Engineer: The target is a DUF3197 domain-containing protein from Deinococcus: MKIDEPLGVPGAPFDTLQAVQEVFTSAKVAGGQLIMITDQHGRRDQAQYAALIRVPGHAAELTAPAFGPQFGESGVLALRDLALWADTHGLVIKETVLSPGDFTRLVGEPDEAEVMRLIAAANPSDVGIYTTLPKKQDD

The starting nanobody, numbered sequentially along its chain, is: QVQLVESGGGLVQSGDSLRLSCTASGRKIRYYNVGWYRQAPGKRRELVADIDYLDRTKYADSVKGRFTISRDNTKDTVYLQMNSLKPEDTAVYYCNAVSDSGKYDYWGKGTQVTVSS

Predicted starting complex, target first:
């Protein structure tokens, strides 16, 4: 599984979300997978997320870490919208949890063996999980 | 590769209304912070109104209660409804769209609004 460079901008939820949508604008993505990747940062209400998108016939795409409550209100909204985009387009949503160190290495320099292990370790997930995440508590 | 095109300007009389449009092409601006700025002859460009990705709005004191900014993401368009126009509103009006990282920062070419007494 070859990954070139992560899509989007670290810590920029909407630039990263838009980069995903733009890459797949002309693609038939139904039957592919979106794997939510998180270090949880101790709790879901503080978690950061990246995503791996696998569509038959296309190179796999890994996003920058930009989604989820760690990135505040915009991070929560962008994670919700990413999950809804996947669900609407027929992608199967999965999730894998990494240690903070493994998360940092993956999004910094994705390695084929690590990507393959991430895929193998991914568990089924549901769009509803990402549309009901709590807001960042510091607000 | 991204263009912002302003439209709806013109010559009107004091008390009239105009609606400006700023339409994006080449990239969607749904999640961008979008602002209307104006520049009158001999003056610095000033912020008139802006709208963020959650449709939260801010207005310059000189236009509060008279101008309304809004967006229609299905058309990639941001509007400025200008009511009760005054001669001091005469300016070139510019649209600016900025992404959340600031990496993408686009300006339109402007549209002239002239309000006669």
């Amino acid at each position: 599984m070859k990954i070139d460079e992560p899509l989007g901008v670290p810590g920029a939820p909407f630039d990263t979300l838009q980069a995903v949508q733009e890459v797949f604008t002309s693609a038939k993505v139904a039957g592919g997978q979106l794997i939510m990747i998180t270090d949880q940062h101790g709790r879901r209400d503080q978690a950061q997320y990246a995503a791996l998108i696998r569509v038959p016939g296309h190179a796999a795409e890994l996003t920058a870490p930009a989604f989820g409550p760690q990135f505040g209100e915009s991070g929560v909204l962008a994670l919700r919208d990413l999950a809804l985009w996947a669900d609407t387009h027929g992608l199967v949503i999965k999730e894998t949890v990494l240690s903070p160190g493994d998360f940092t290495r993956l999004v910094g320099e994705p390695d084929e063996a690590e990507v393959m292990r991430l895929i193998a370790a991914a568990n089924p997930s549901d769009v509803g999980i990402y549309t009901t995440l709590p807001k960042k508590q510091d607000d | 590769q991204v263009q912002l095109v302003e439209s709806g300007g013109g010559l009107v009389q004091s008390g009239d209304s105009l609606r400006l449009s700023c339409t994006a092409s080449g990239r969607k601006i749904r999640y961008y912070n979008v602002g209307w700025y104006r520049q009158a002859p001999g003056k610095r460009r000033e912020l008139v109104a802006d709208i963020d990705y959650l449709d939260r709005t801010k207005y310059a004191d000189s236009v509060k209660g008279r101008f309304t900014i809004s967006r229609d993401n299905t058309k990639d368009t941001v509007y400025l409804q200008m009511n009760s126009l005054k001669p001091e509103d005469t300016a070139v009006y510019y649209c600016n769209a900025v992404s959340d990282s600031g990496k993408y920062d686009y300006w339109g070419k402007g549209t002239q609004v002239t309000v006669s007494s």

Analyst: All structures and outcomes here are model predictions, not experimental measurements.

Engineer: If the starting design, our first reference, acquires I29L/D100E/K103V, which way does binding move?

Analyst: Sharply downward, by prediction. In the reference, CDR3's Asp100 lies against the target's Ala12 and Phe14 and hydrogen-bonds to the backbone of Phe14 and Asp15. The binder's Lys103 only grazes the target, and Ile29 in CDR1 makes no steady contact. The variant cannot be placed reliably, and no single mutation can be blamed.

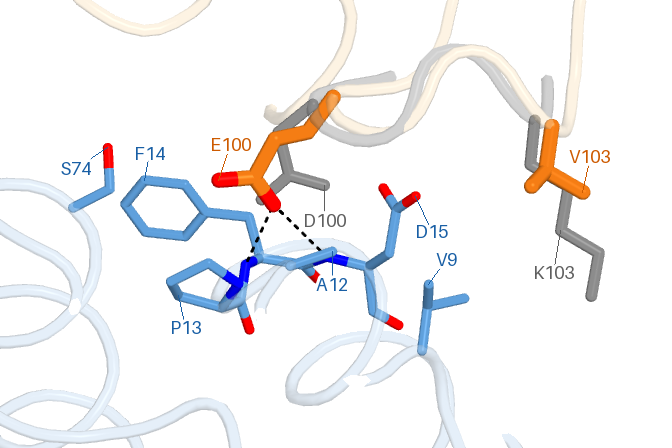
D100E and K103V near the target's Val9, Phe14 and Asp15, with old side chains gray, new ones orange and target residues blue. Throughout, dashed lines are the polar contacts of just the one model drawn; only those that persist from model to model count as bonds in the text.

Engineer: Does D100E alone raise, lower or preserve binding?

Analyst: It lowers predicted binding, though less severely. Glu100 keeps the aspartate's contacts, including its negative charge near the target's Asp15, and adds a hydrogen bond from its own backbone to that residue. Elsewhere, the binder's Arg56 loses its salt bridge to the target's Glu73, and the binder's Tyr104 leaves Asp15. Those losses may outweigh the local gain.

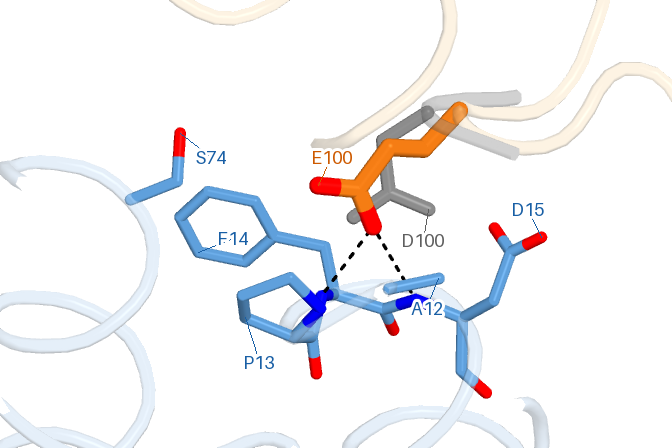
D100E beside the target's Ala12, Phe14 and Asp15.

Engineer: Would R27G/Y53K/D100N count as affinity maturation?

Analyst: No, predicted affinity erodes badly. In the reference, CDR1's Arg27 forms a salt bridge with the target's Glu22, and CDR2's Tyr53 rests against the target's Phe14, Ser74 and Leu77. Losing that charge or that ring could hurt, but no dependable complex emerges to separate their effects from Asn100's.

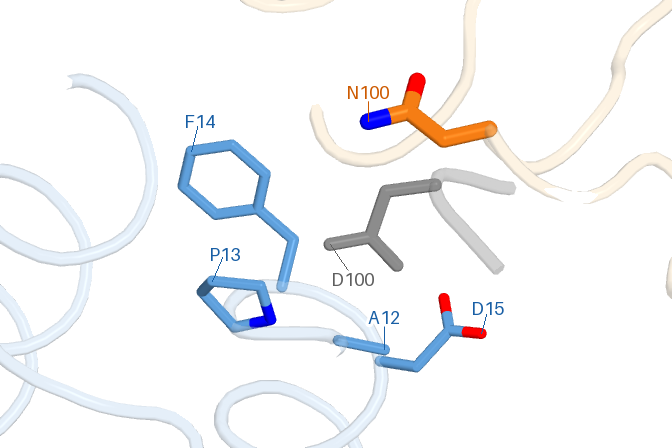
D100N, overlaid on the reference pose, near the target's Ala12, Phe14 and Asp15.

Engineer: Imagine a binder differing only by L54M. How does its affinity compare?

Analyst: Predicted affinity is higher, and this becomes the reference. Leu54 in CDR2 sits against the target's Glu73, whereas Met54 only brushes Glu73 and Leu77. A flexible, unbranched side chain may fit this edge more easily, but such light contacts don't really explain the gain.

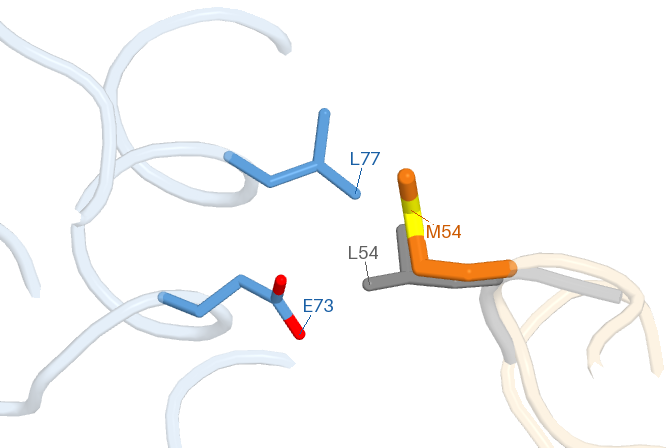
L54M beside the target's Glu73 and Leu77.

Engineer: Would swapping the reference for the R27S variant improve our hit?

Analyst: No, it is a large predicted setback. Arg27 lies along the target's Gln18 and pairs with Glu22. Ser27 hydrogen-bonds to both, and the binder's Tyr32 gains contact with Gln18. A small hydroxyl apparently cannot replace arginine's reach and charge beside this polar helix.

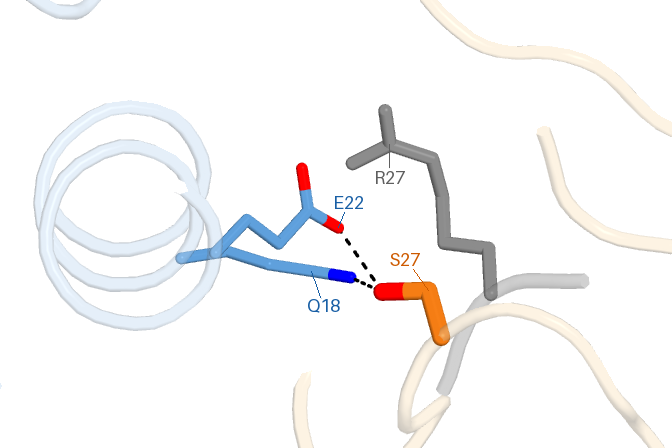
R27S with the target's Gln18 and Glu22.

Engineer: How does S99L/D100H/Y104L bind compared with the reference?

Analyst: Far more weakly, the model predicts, with no trustworthy binding arrangement. These CDR3 residues all meet the target's Asp15: Ser99 hydrogen-bonds to it, Asp100 bonds to its backbone, and Tyr104 leans against it. Leucines offer a carboxylate no side-chain hydrogen bonds, which may contribute, though the mutations cannot be judged separately.

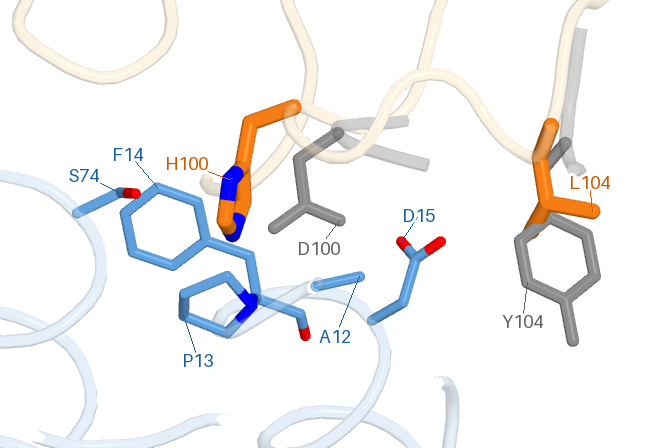
D100H and Y104L, overlaid on the reference pose, near the target's Phe14 and Asp15.

Engineer: If the reference acquires R56I, where does binding go?

Analyst: Steeply downward, most likely, according to the model. Arg56 in CDR2 forms a salt bridge with the target's Glu73, while Ile56 finds no lasting contact. The binder's Tyr53 also loses its hydrogen bond to Glu73 and its contact with Leu77. The charge pair seems to help position the whole loop.

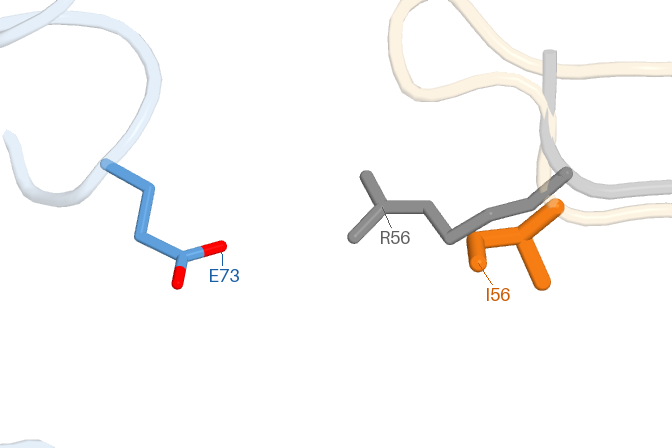
R56I with the target's Glu73.

Engineer: Does Y53R/D100R/Y104H raise, lower or preserve binding?

Analyst: It greatly lowers predicted binding, and the variant's position is uncertain. Positive charge might seem suited to the target's Asp15 and Glu73. However, the binder's Tyr53 and Asp100 both touch the target's hydrophobic Phe14, where bulky charged groups may fit poorly. Tyr104's contact with Asp15 is also at stake, so the cause stays open.

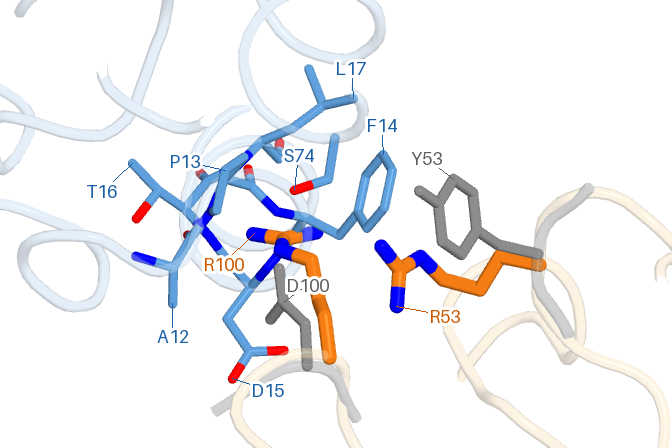
D100R and Y53R, overlaid on the reference pose, near the target's Phe14, Asp15 and Ser74.

Engineer: Is R56Y an affinity-maturing mutation?

Analyst: No, it severely erodes predicted affinity. Tyr56 makes no steady contact in place of the salt bridge, and the binder's Tyr53 again loses its hydrogen bond to the target's Glu73. Neither an aliphatic nor an aromatic residue substitutes here, suggesting that this reference depends on arginine's charge and reach.

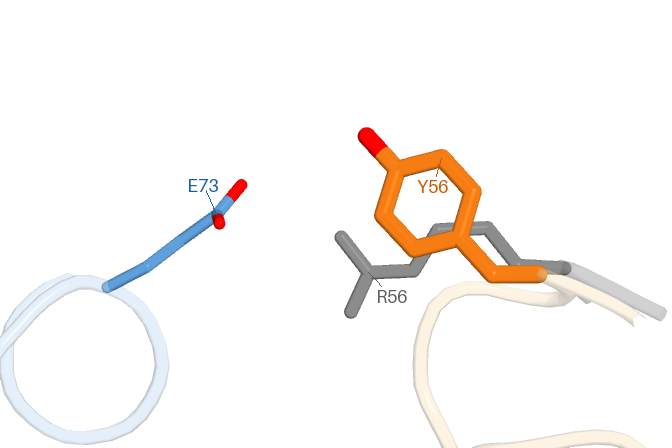
R56Y with the target's Glu73.

Engineer: Picture a version differing only by Y53D. How does its affinity compare?

Analyst: Predicted affinity is much lower, with no credible placement. Tyr53 covers the target's Phe14, Glu73, Ser74 and Leu77 and hydrogen-bonds to Glu73. Aspartate removes the ring and would bring negative charge toward that glutamate. This single mutation suggests the partly hydrophobic patch favors an aromatic partner.

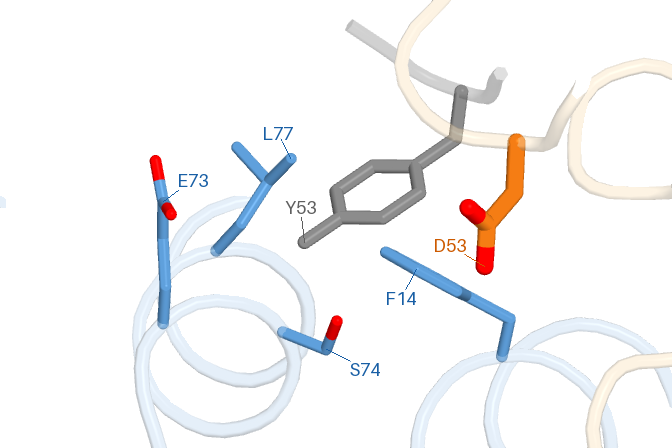
Y53D with the target's Phe14, Glu73, Ser74 and Leu77.

Engineer: Would switching to M54R/R56K/D100Q improve our hit?

Analyst: No, the prediction is a major setback, without a well-defined complex. Arg54 adds charge where methionine skims the target's Glu73 and Leu77. Lys56 keeps the charge that pairs with Glu73 but shortens the reach, and Gln100 removes the acid near the target's Asp15. Their individual effects are unresolved.

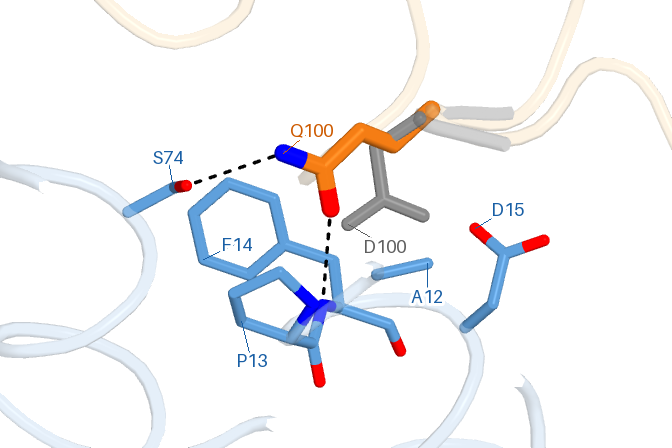
D100Q near the target's Ala12, Phe14, Asp15 and Ser74.

Engineer: How does R30Y/D55G/D100Q bind compared with the reference?

Analyst: More tightly, by prediction, and it becomes the reference. In CDR1, Arg30 has no steady contact, whereas Tyr30 nestles against the target's Phe14 and Leu77 and hydrogen-bonds to Arg80 and Asp81. Gln100 keeps touching Phe14 and bonding to its backbone, bonds to Asp15 through its own backbone, and reaches the target's Ser74, all without aspartate's like charge. Position 55 in CDR2 makes no steady contact either way.

The binder's Arg27 trades its Glu22 salt bridge for a hydrogen bond to the target's Gln21. The binder's Tyr31 and Tyr32 gain contacts with Asp81 and Gln18 respectively, while its Lys28 and Tyr53 lose hydrogen bonds to Gln18 and Glu73. Tyr30 and Gln100 are plausible contributors, but neither is isolated, and Gln100 also appears in the previous trial's setback.

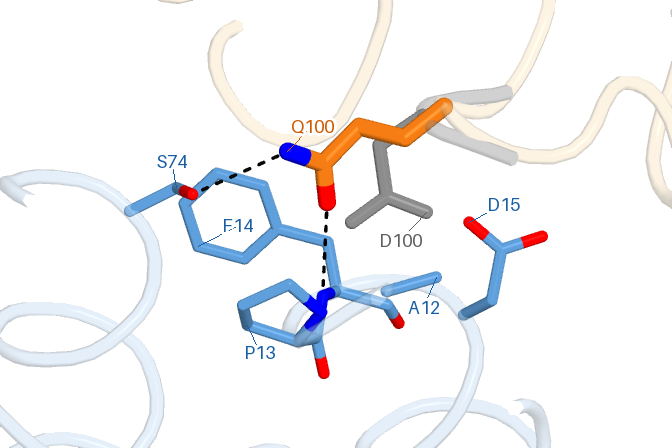
D100Q with the target's Phe14, Asp15 and Ser74.

Engineer: If this reference acquires Y32H/S99Y/Q100Y, which way does binding move?

Analyst: Far downward, the model expects, and it cannot settle on a pose. The binder's Tyr32 hydrogen-bonds to the target's Gln18, Ser99 to Asp15, and Gln100 to Ser74 and the Phe14 backbone. New rings in CDR3 might crowd this close polar fit, though His32 could also contribute.

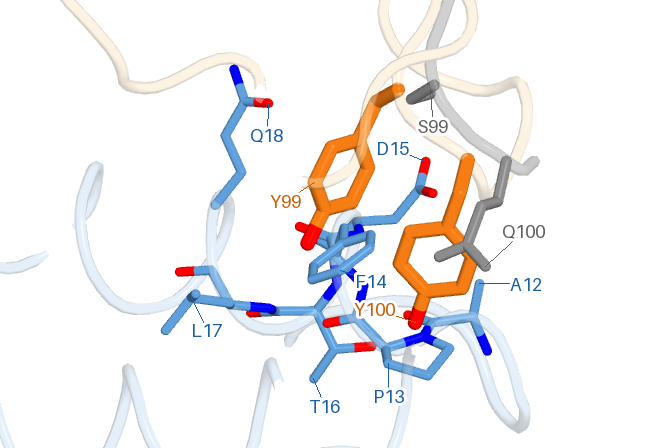
Q100Y and S99Y, overlaid on the reference pose, near the target's Phe14, Asp15 and Gln18.

Engineer: Does Y31S raise, lower or preserve binding?

Analyst: It lowers predicted binding substantially. Tyr31 in CDR1 spans the target's Phe14, Leu17 and Asp81 and hydrogen-bonds to Asp81, whereas Ser31 touches only Phe14. The binder's Arg27 and Tyr30 also lose hydrogen bonds to the target's Gln18 and Arg80 respectively. The ring appears to cover hydrophobic surface while carrying its hydroxyl farther than serine can.

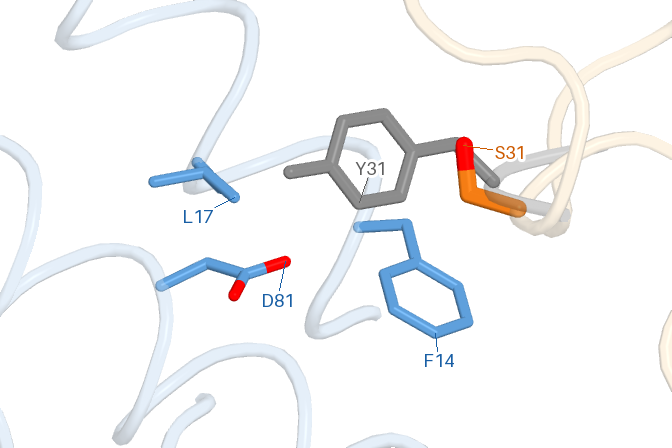
Y31S with the target's Phe14, Leu17 and Asp81.

Engineer: Would Y104N mature affinity?

Analyst: No, predicted affinity falls sharply, and no reliable pose remains. Tyr104 in CDR3 now lies across the target's Asp15, Gln18 and Glu22. Although those residues are polar, small polar asparagine doesn't suffice, which suggests the ring's broad surface is what matters.

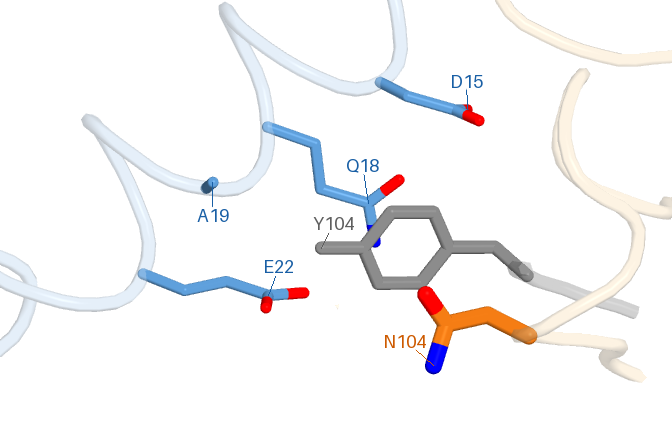
Y104N with the target's Asp15, Gln18 and Glu22.

Engineer: Imagine a binder differing by Y31V/Y53L/Y104K. How does its affinity compare?

Analyst: It is predicted to be much lower, with the complex unresolved. Valine and leucine keep hydrophobicity where the binder's Tyr31 and Tyr53 meet the target's Phe14, but lose the rings and hydroxyls. Lys104 offers charge toward the target's Asp15 and Glu22 but no flat surface. This fits the earlier single mutations without showing which loss dominates.

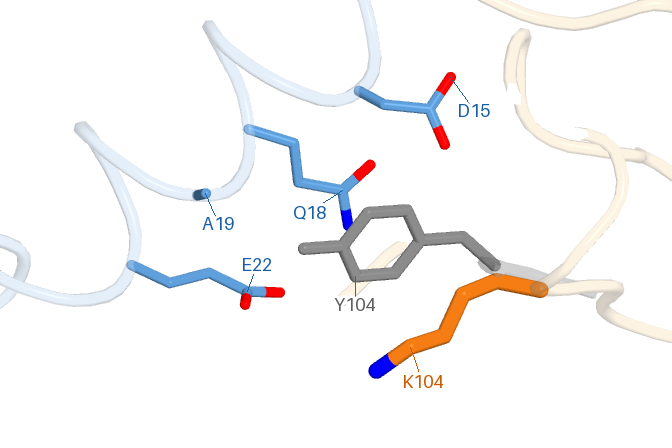
Y104K, overlaid on the reference pose, near the target's Asp15, Gln18 and Glu22.

Engineer: Which design comes out best overall?

Analyst: The one carrying R30Y/L54M/D55G/D100Q, predicted to bind far better than the start, with a confidently modelled interface: QVQLVESGGGLVQSGDSLRLSCTASGRKIYYYNVGWYRQAPGKRRELVADIDYMGRTKYADSVKGRFTISRDNTKDTVYLQMNSLKPEDTAVYYCNAVSQSGKYDYWGKGTQVTVSS

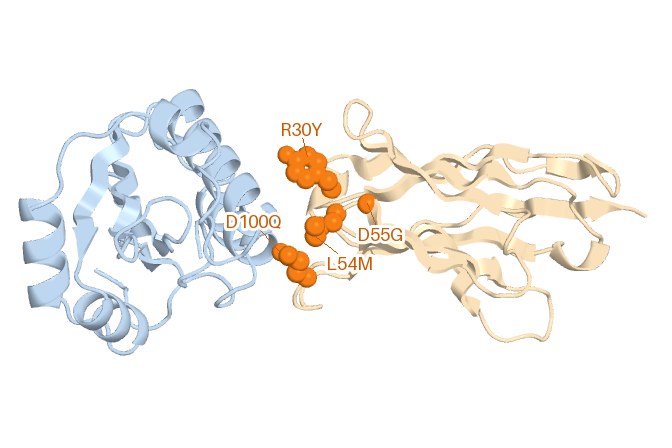
The final complex, with the target pale blue, the binder pale orange and side chains that differ from the start as orange spheres.

Engineer: What does this target want from a binder?

Analyst: The predictions favor tyrosines at binder positions 31 and 53 around the target's Phe14, and at 104 along the helix bearing Asp15, Gln18 and Glu22. Tyr30 extends that aromatic cluster toward the target's Leu77, Arg80 and Asp81, though its benefit is seen only in combination.

The target's Asp15 is met by hydrogen bonds from the binder's Ser99, Ser101 and neutral Gln100, and its Gln18 by the binder's Arg27, Tyr32 and Tyr106. Methionine is favored over leucine at binder position 54. Arginine is favored at 27 and 56 on the evidence of earlier references, although neither salt bridge is among the final design's main contacts.

The predictions argue against shrinking the interface tyrosines, neutralizing those arginines or putting glutamate at position 100. Combinations that add bulk at 99 and 100, or swap rings for positive charges, also fare poorly despite the target's acidic surface.